# Designing a minibinder for a Lamprocystis CopZ family metallochaperone

Target, a CopZ family metallochaperone from Lamprocystis: MSIELKVTGMTCQHCARAVSRALASVPGVEGAAVKLETGMALIEGQVPAEPLIRAVVDAGYQAELFVPD

Starting binder: SKRVLKRAERLRKKMMKLYKKVIDLAQEGSPKARKELKKLKKTFERTFSNLKKVIKNLSKKARQKMNRKANIMFDAAMLQFDEDDD

Predicted starting complex, target first:
């Protein structure tokens, strides 16, 4: 099970790593990968979007659910 | 087919497990961690290559979704391997 988020506010590799680690700390997350260039994040695990978005906001960034069409 | 999709999903999950190790080693930053990152890069790239081969056998729509997810992980990992700028 995976969820994708669009993350904004990141300016460097350290920011993307921080977001990845913040997402990975949410209970139920098996892993989180964050691409700095586009702001796209892939989260593996059976986890609702709300705690994931909150974790990104708490880290100092912004996130919204990505819904591919 | 269901067999092809299951194999692709298994490889995607393997890549994410490898990515977790990439993040942990990149954060540590020790000489031992950097040596391990070089080894992990080879394994990660091999796993990505295998996934791309399997993805080609998926339906067009499933292939597009799986490629997007795989590319996120790959691009994110490559930045971690090249963090030492100069």
């Amino acid at each position: 099970m995976s969820i994708e988020l669009k993350v904004t506010g990141m300016t460097c590799q350290h920011c993307a790593r921080a977001v990845s680690r913040a997402l990975a700390s949410v209970p139920g997350v098996e892993g989180a990968a964050v691409k700095l260039e586009t702001g796209m994040a892939l989260i593996e695990g059976q986890v609702p979007a709300e705690p994931l978005i909150r974790a990104v906001v708490d880290a100092g960034y912004q996130a919204e659910l990505f819904v591919p069409d | 087919s269901k067999r092809v999709l299951k194999r692709a999903e298994r490889l995607r999950k393997k890549m994410m497990k490898l990515y977790k190790k990439v993040i942990d080693l990149a954060q540590e930053g020790s000489p031992k961690a950097r040596k391990e990152l070089k080894k992990l890069k080879k394994t990660f790239e091999r796993t990505f290559s295998n996934l791309k081969k399997v993805i080609k056998n998926l339906s067009k729509k499933a292939r597009q979704k799986m490629n997007r997810k795989a590319n996120i992980m790959f691009d994110a990992a490559m930045l971690q391997f090249d963090e030492d700028d100069d």

All structures and binding effects described here were computed, not measured.

## Helices 1 and 3 against the target

The first trial made A26M and L79I in the starting binder, which served as the template (the best design so far), and predicted binding stayed about level. On helix 1, A26 had rested against the target's R17, but methionine found no steady partner. On helix 3, I79 packed against the target's Q13, which leucine had only grazed. Either both edits mattered little or they cancelled, and neither was kept.

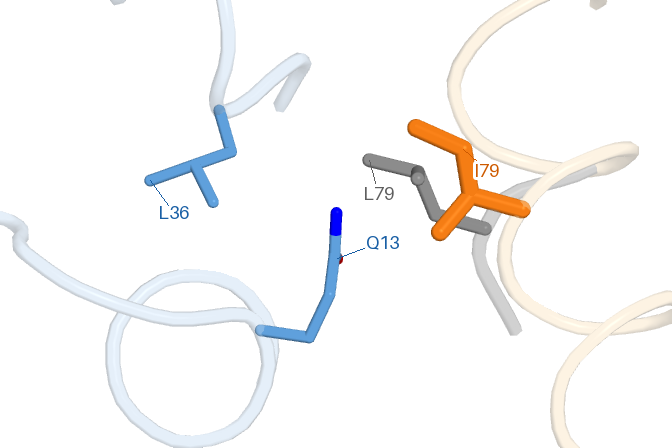
L79I beside the target's Q13 and L36, with the old side chain gray, the new one orange and target residues blue. Only one of the repeated predictions is pictured each time, with dashes for its possible hydrogen bonds; the discussion ignores those that don't recur across predictions.

When D75E and A76D were introduced, modelled binding fell sharply. E75 preserved the salt bridge to the target's K35 but sat near its like-charged E37, while D76 largely gave up alanine's packing on the target's V34. Charge repulsion and a carboxylate in a small nonpolar site were both plausible causes.

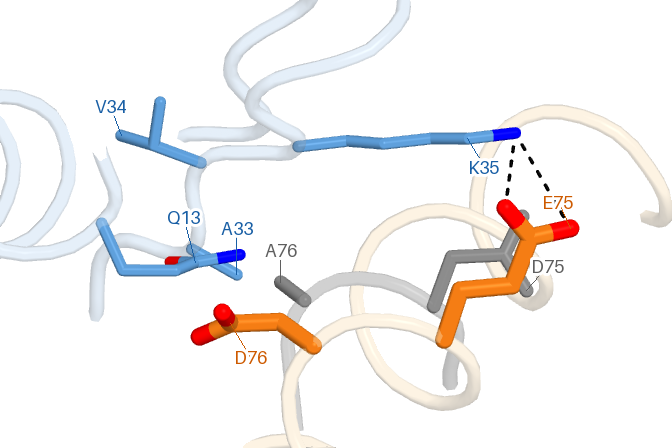
A76D and D75E with the target's Q13, A33, V34 and K35.

With R12Y on helix 1, predicted binding deteriorated. Tyrosine packed on the target's L42 and E44 and hydrogen-bonded to E44, but could not replace arginine's salt bridge to that glutamate. The binder's M16 also lost its packing on the target's A32, A33 and L42, so the ring's contacts came at a neighbour's expense.

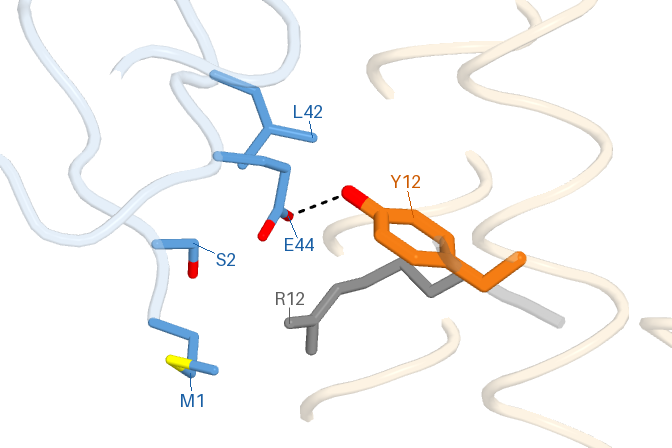
R12Y with the target's M1, S2, L42 and E44.

The I23L variant was expected to bind about as tightly as the template. Isoleucine had packed against the target's R17 and R21, whereas leucine only brushed its S20 and A32. On helix 3, R68 and K69 picked up packing on the target's F66 and E4, respectively, which may have compensated. The template kept isoleucine.

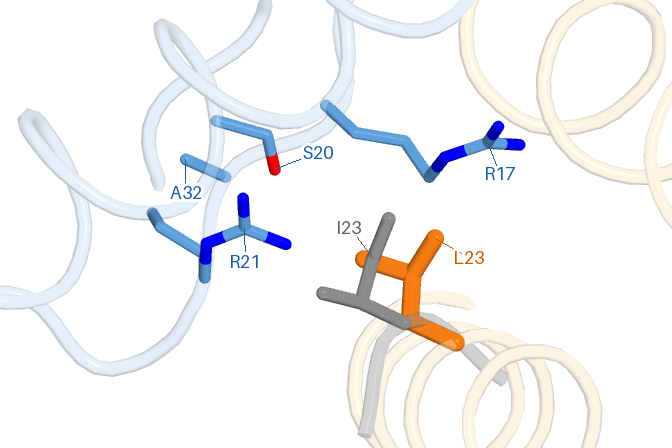
I23L among the target's R17, S20, R21 and A32.

For M73E with E83W, the computed change was a large loss of binding. M73 had lain on the target's A33 and L42, and E83 had formed a salt bridge with its R17. The variant could not be placed reliably on the target, so its contacts were unknown. Putting a charge on that nonpolar patch was a reasonable suspect, though the edits could not be separated.

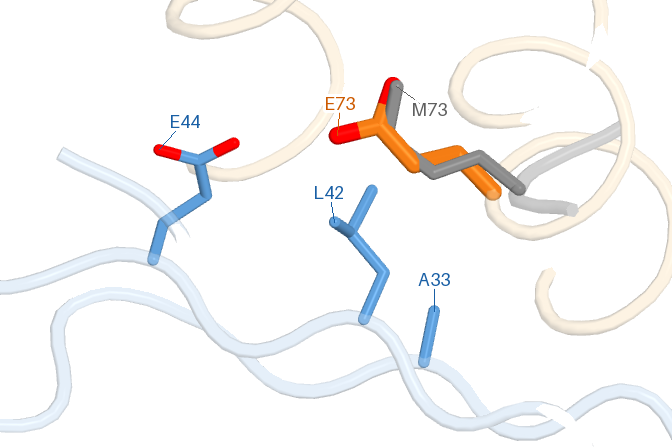
M73E with the target's A33, L42 and E44.

## The target strand from E30 to A33 and its surroundings

Against the template, Y19F with K20R was predicted to bind more strongly. F19 packed on the target's A32 and A33 as tyrosine had, suggesting that the hydroxyl was dispensable. Lysine had packed only on the target's G31, but arginine also lay along E30 and hydrogen-bonded to its backbone. That made R20 the more visible explanation, although the edits were tested together. The pair became the new template.

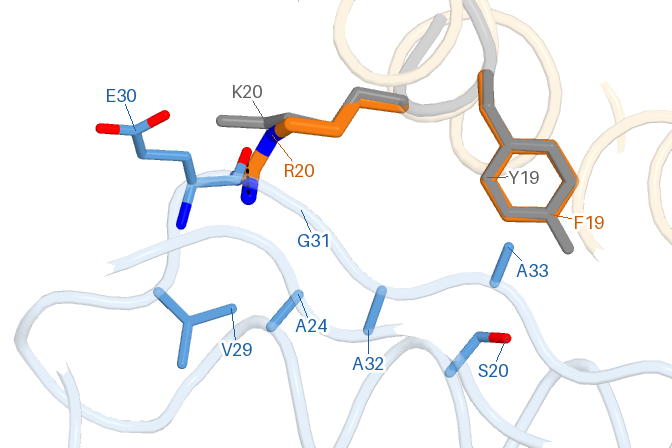
Y19F and K20R with the target's S20, A24 and V29 through A33.

The predicted effect of R12S was weaker binding. Serine scarcely reached the target's E44, and the binder's M73 lost contact with the target's A33. The binder's K69 formed its own salt bridge to E44, apparently without making up the loss. With both a large and a small neutral replacement faring worse, arginine's charge and reach seemed to matter.

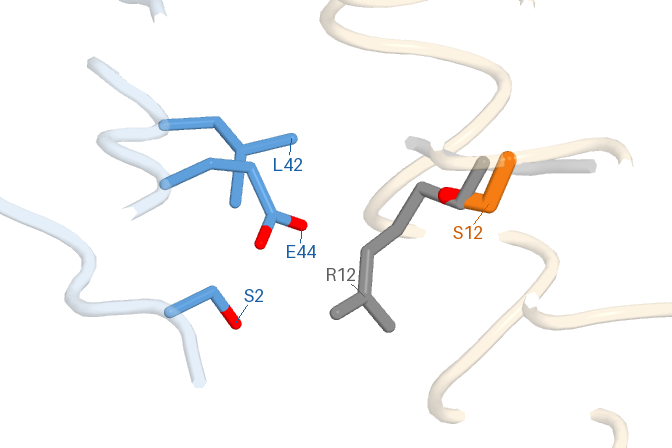
R12S with the target's S2, L42 and E44.

## Helix 3 and its acidic tail

When K69R and E83K went into the template, predicted binding declined. R69 retained lysine's hydrogen bond to the target's S2 and packing on L42, and added a salt bridge to E4. K83, however, packed on the target's Q13 and gave up glutamate's salt bridge to R17, while the binder's I23 and L79 also lost packing. Reversing a charge near the target's arginine may have outweighed the new ion pair.

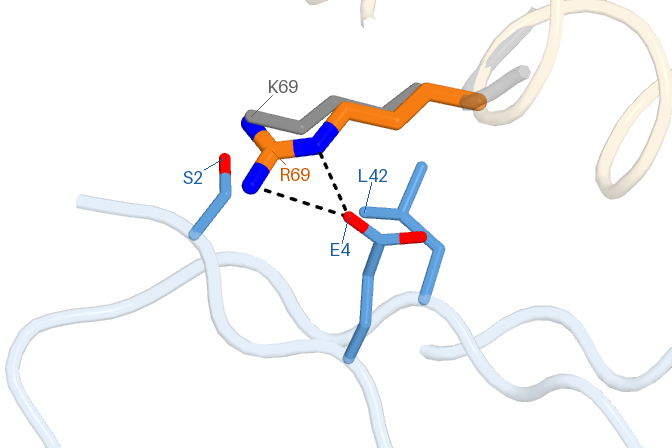
K69R with the target's S2, E4 and L42.

With D84A, near the binder's C terminus, computed binding improved. Neither aspartate nor alanine made a steady contact with the target, so the interface did not explain the gain. Alanine may have favored the end of the helix or eased repulsion within the acidic tail. The edit was carried forward.

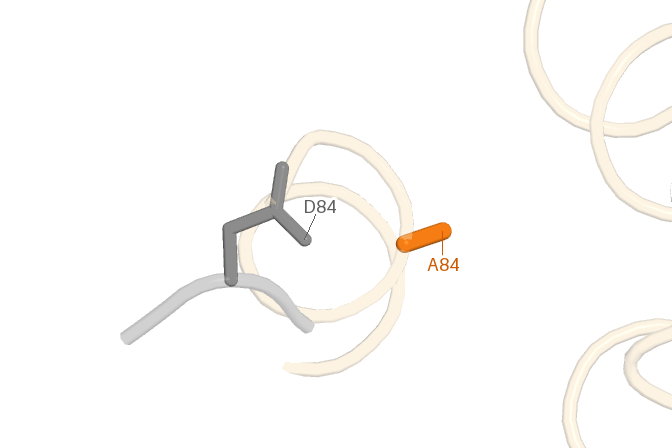
D84A, with the old binder superposed on the new pose and no target residue near enough to draw.

The variant with A26S and M73Y was a far looser binder in the prediction. S26 lost alanine's contact with the target's R17. Y73 still covered the target's A33 and L42 and added a hydrogen bond to E44, but the binder's M16 lost its packing on A32, A33 and L42, just as with R12Y. A bulky ring here may have crowded M16, although A26S could have contributed to the decline.

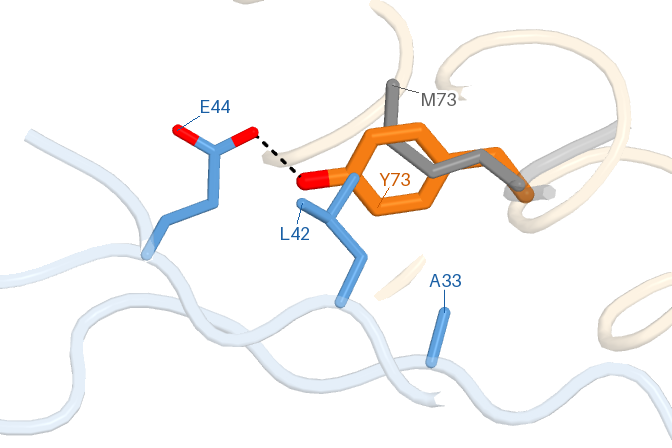
M73Y with the target's A33, L42 and E44.

For M73L alone, the modelled change in binding was negligible. Leucine covered the same target residues as methionine, A33 and L42, suggesting that a medium-sized nonpolar side chain was sufficient. The template retained methionine.

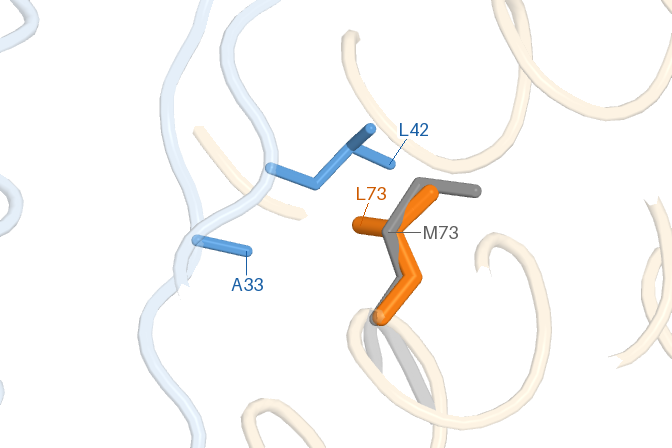
M73L against the target's A33 and L42.

Compared with the template, K65D with D82N came out stronger in predicted binding. Neither original residue had a steady target contact, and N82 made none. D65 actually sat near the target's like-charged E4, and the only packing gained was the binder's K69 on E4, also seen in variants that did not improve. The contacts therefore offered no convincing explanation. Both edits joined the template.

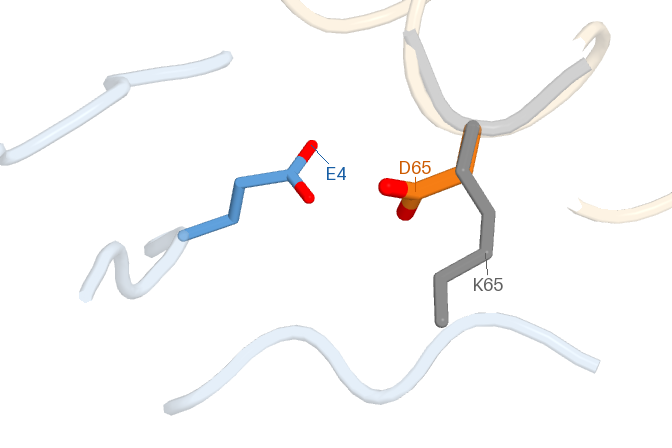
K65D near the target's E4.

## The target's sheet and flanking loops

The expected effect of R20K with M73S was much weaker binding. K20 made no steady contact, forfeiting the hydrogen bond to the target's E30 backbone, and S73 left L42 and hardly reached A33. The binder's Q27 lost its hydrogen bond to the target's R17, and I72 came off A33. Both helices had lost contacts, which probably explained the size of the predicted drop.

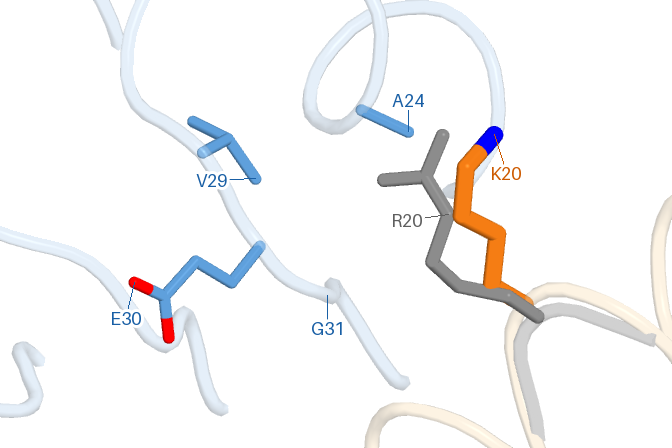
R20K with the target's A24, V29, E30 and G31.

When F19Y and R20K restored the starting residues at those positions, predicted binding declined. Y19 packed on the target's A32 and A33 like phenylalanine, but K20 only skimmed E30, and the binder's A26 and Q27 lost their contacts with the target's R17. This supported the value of F19 and R20 as a pair without isolating either.

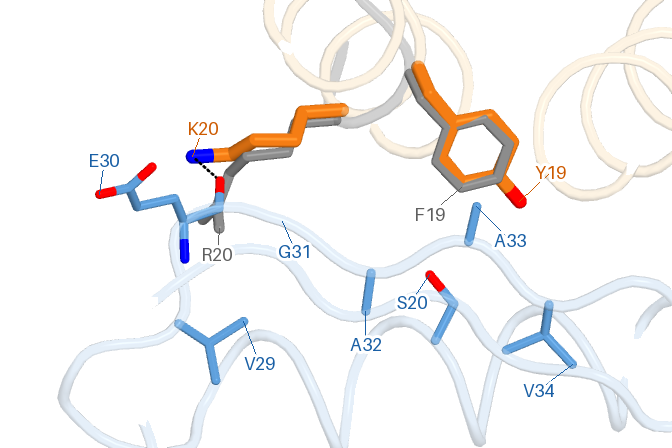
F19Y and R20K with the target's S20 and V29 through V34.

With R68L and L79H on helix 3, modelled binding deteriorated greatly. R68 had formed a salt bridge with the target's E4 and packed on F66 and P68, and leucine kept almost none of this. H79 hydrogen-bonded to the target's Q13 and E37 but lost leucine's packing on L36. The new polar contacts apparently could not offset those losses.

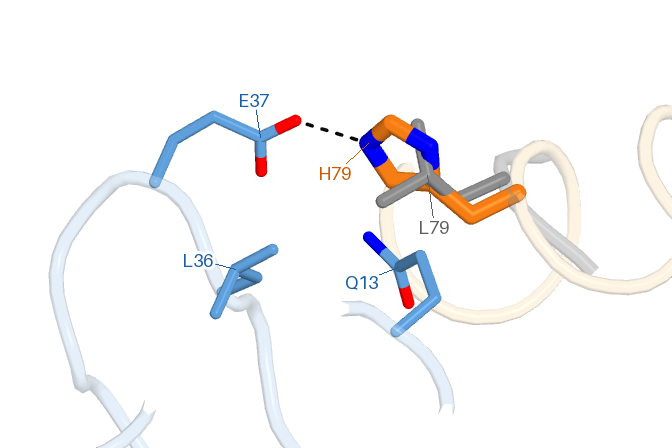
L79H with the target's Q13, L36 and E37.

The variant carrying R12Q and M73V was expected to bind less tightly than the template. Glutamine, like the other neutral replacements at 12, formed no salt bridge with the target's E44. Valine reached the target's A33 but not L42, and the binder's I72 lost contact with A33. Lost charge pairing and thinner nonpolar cover could each have contributed.

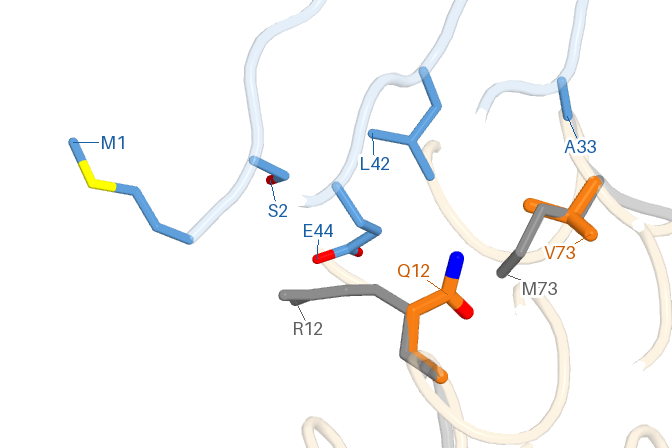
M73V and R12Q with the target's M1, S2, A33, L42 and E44.

For R20F with M73L, the computed change was a steep drop in binding. L73 again covered the target's A33 and L42, and since that edit had been neutral on an earlier template, R20F was the likelier cause. Phenylalanine packed on the target's A24, abandoning E30 and G31, and its side chain could not donate a hydrogen bond. Farther along helix 1, I23 lost the target's R21, and A26 and Q27 lost their contacts with R17.

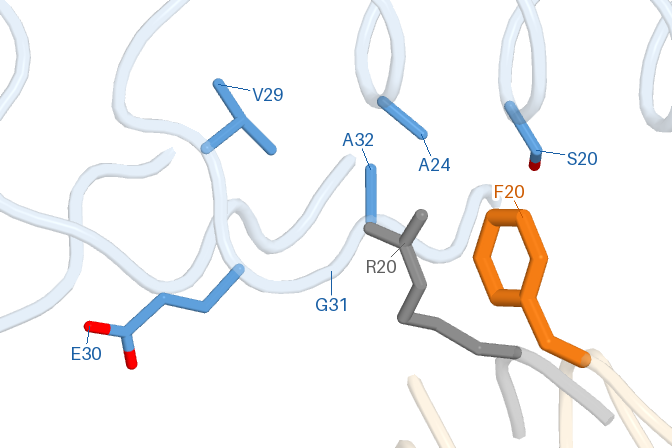
R20F with the target's S20, A24 and V29 through A32.

## What the target wants from a binder

The best design carried Y19F, K20R, K65D, D82N and D84A. It was predicted to bind far better than the starting binder, with a confidently modelled interface.

Final binder: SKRVLKRAERLRKKMMKLFRKVIDLAQEGSPKARKELKKLKKTFERTFSNLKKVIKNLSKKARQDMNRKANIMFDAAMLQFNEADD

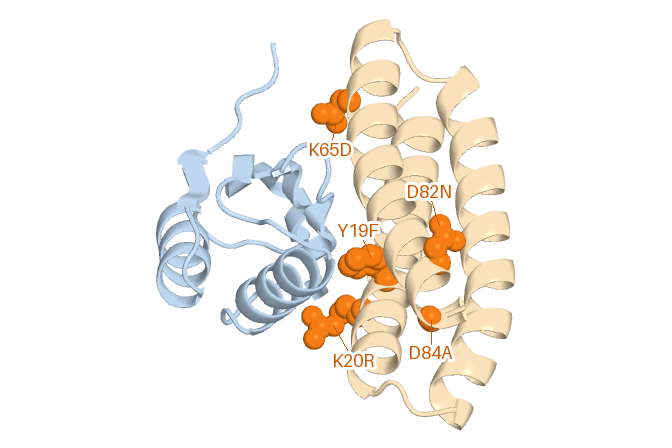
The final complex, with the target pale blue, the binder pale orange and side chains that differ from the start as orange spheres.

The predictions favored a nonpolar centre, with the binder's M16, F19, I72 and M73 covering the target's sheet around A32, A33, M40 and L42. Position 73 suited methionine or leucine. Variants with smaller, charged or aromatic residues there all fared worse, though each carried a second edit.

Around that centre, they favored arginines with distinct partners on the target: R12 for E44, R20 for the E30 backbone, and R68 for E4, F66 and P68. The binder's K69 hydrogen-bonded to the target's S2, and D75 paired with its K35. The binder's I23, A26 and Q27 met the target helix bearing R17 and R21, Q80 also hydrogen-bonded to R17, and L79 packed on the target's Q13 and L36. Leucine at 23 and isoleucine at 79 appeared tolerable.

The predictions argued against neutral residues at binder position 12, aromatic rings that unseated M16 and replacement of R20. More tentatively, they disfavored glutamate at 75 combined with aspartate at 76, and lysine or tryptophan at 83. An added hydrogen bond or salt bridge did not help when established contacts were lost with it. They also favored A84 and the pair D65 and N82, for reasons the contacts did not reveal.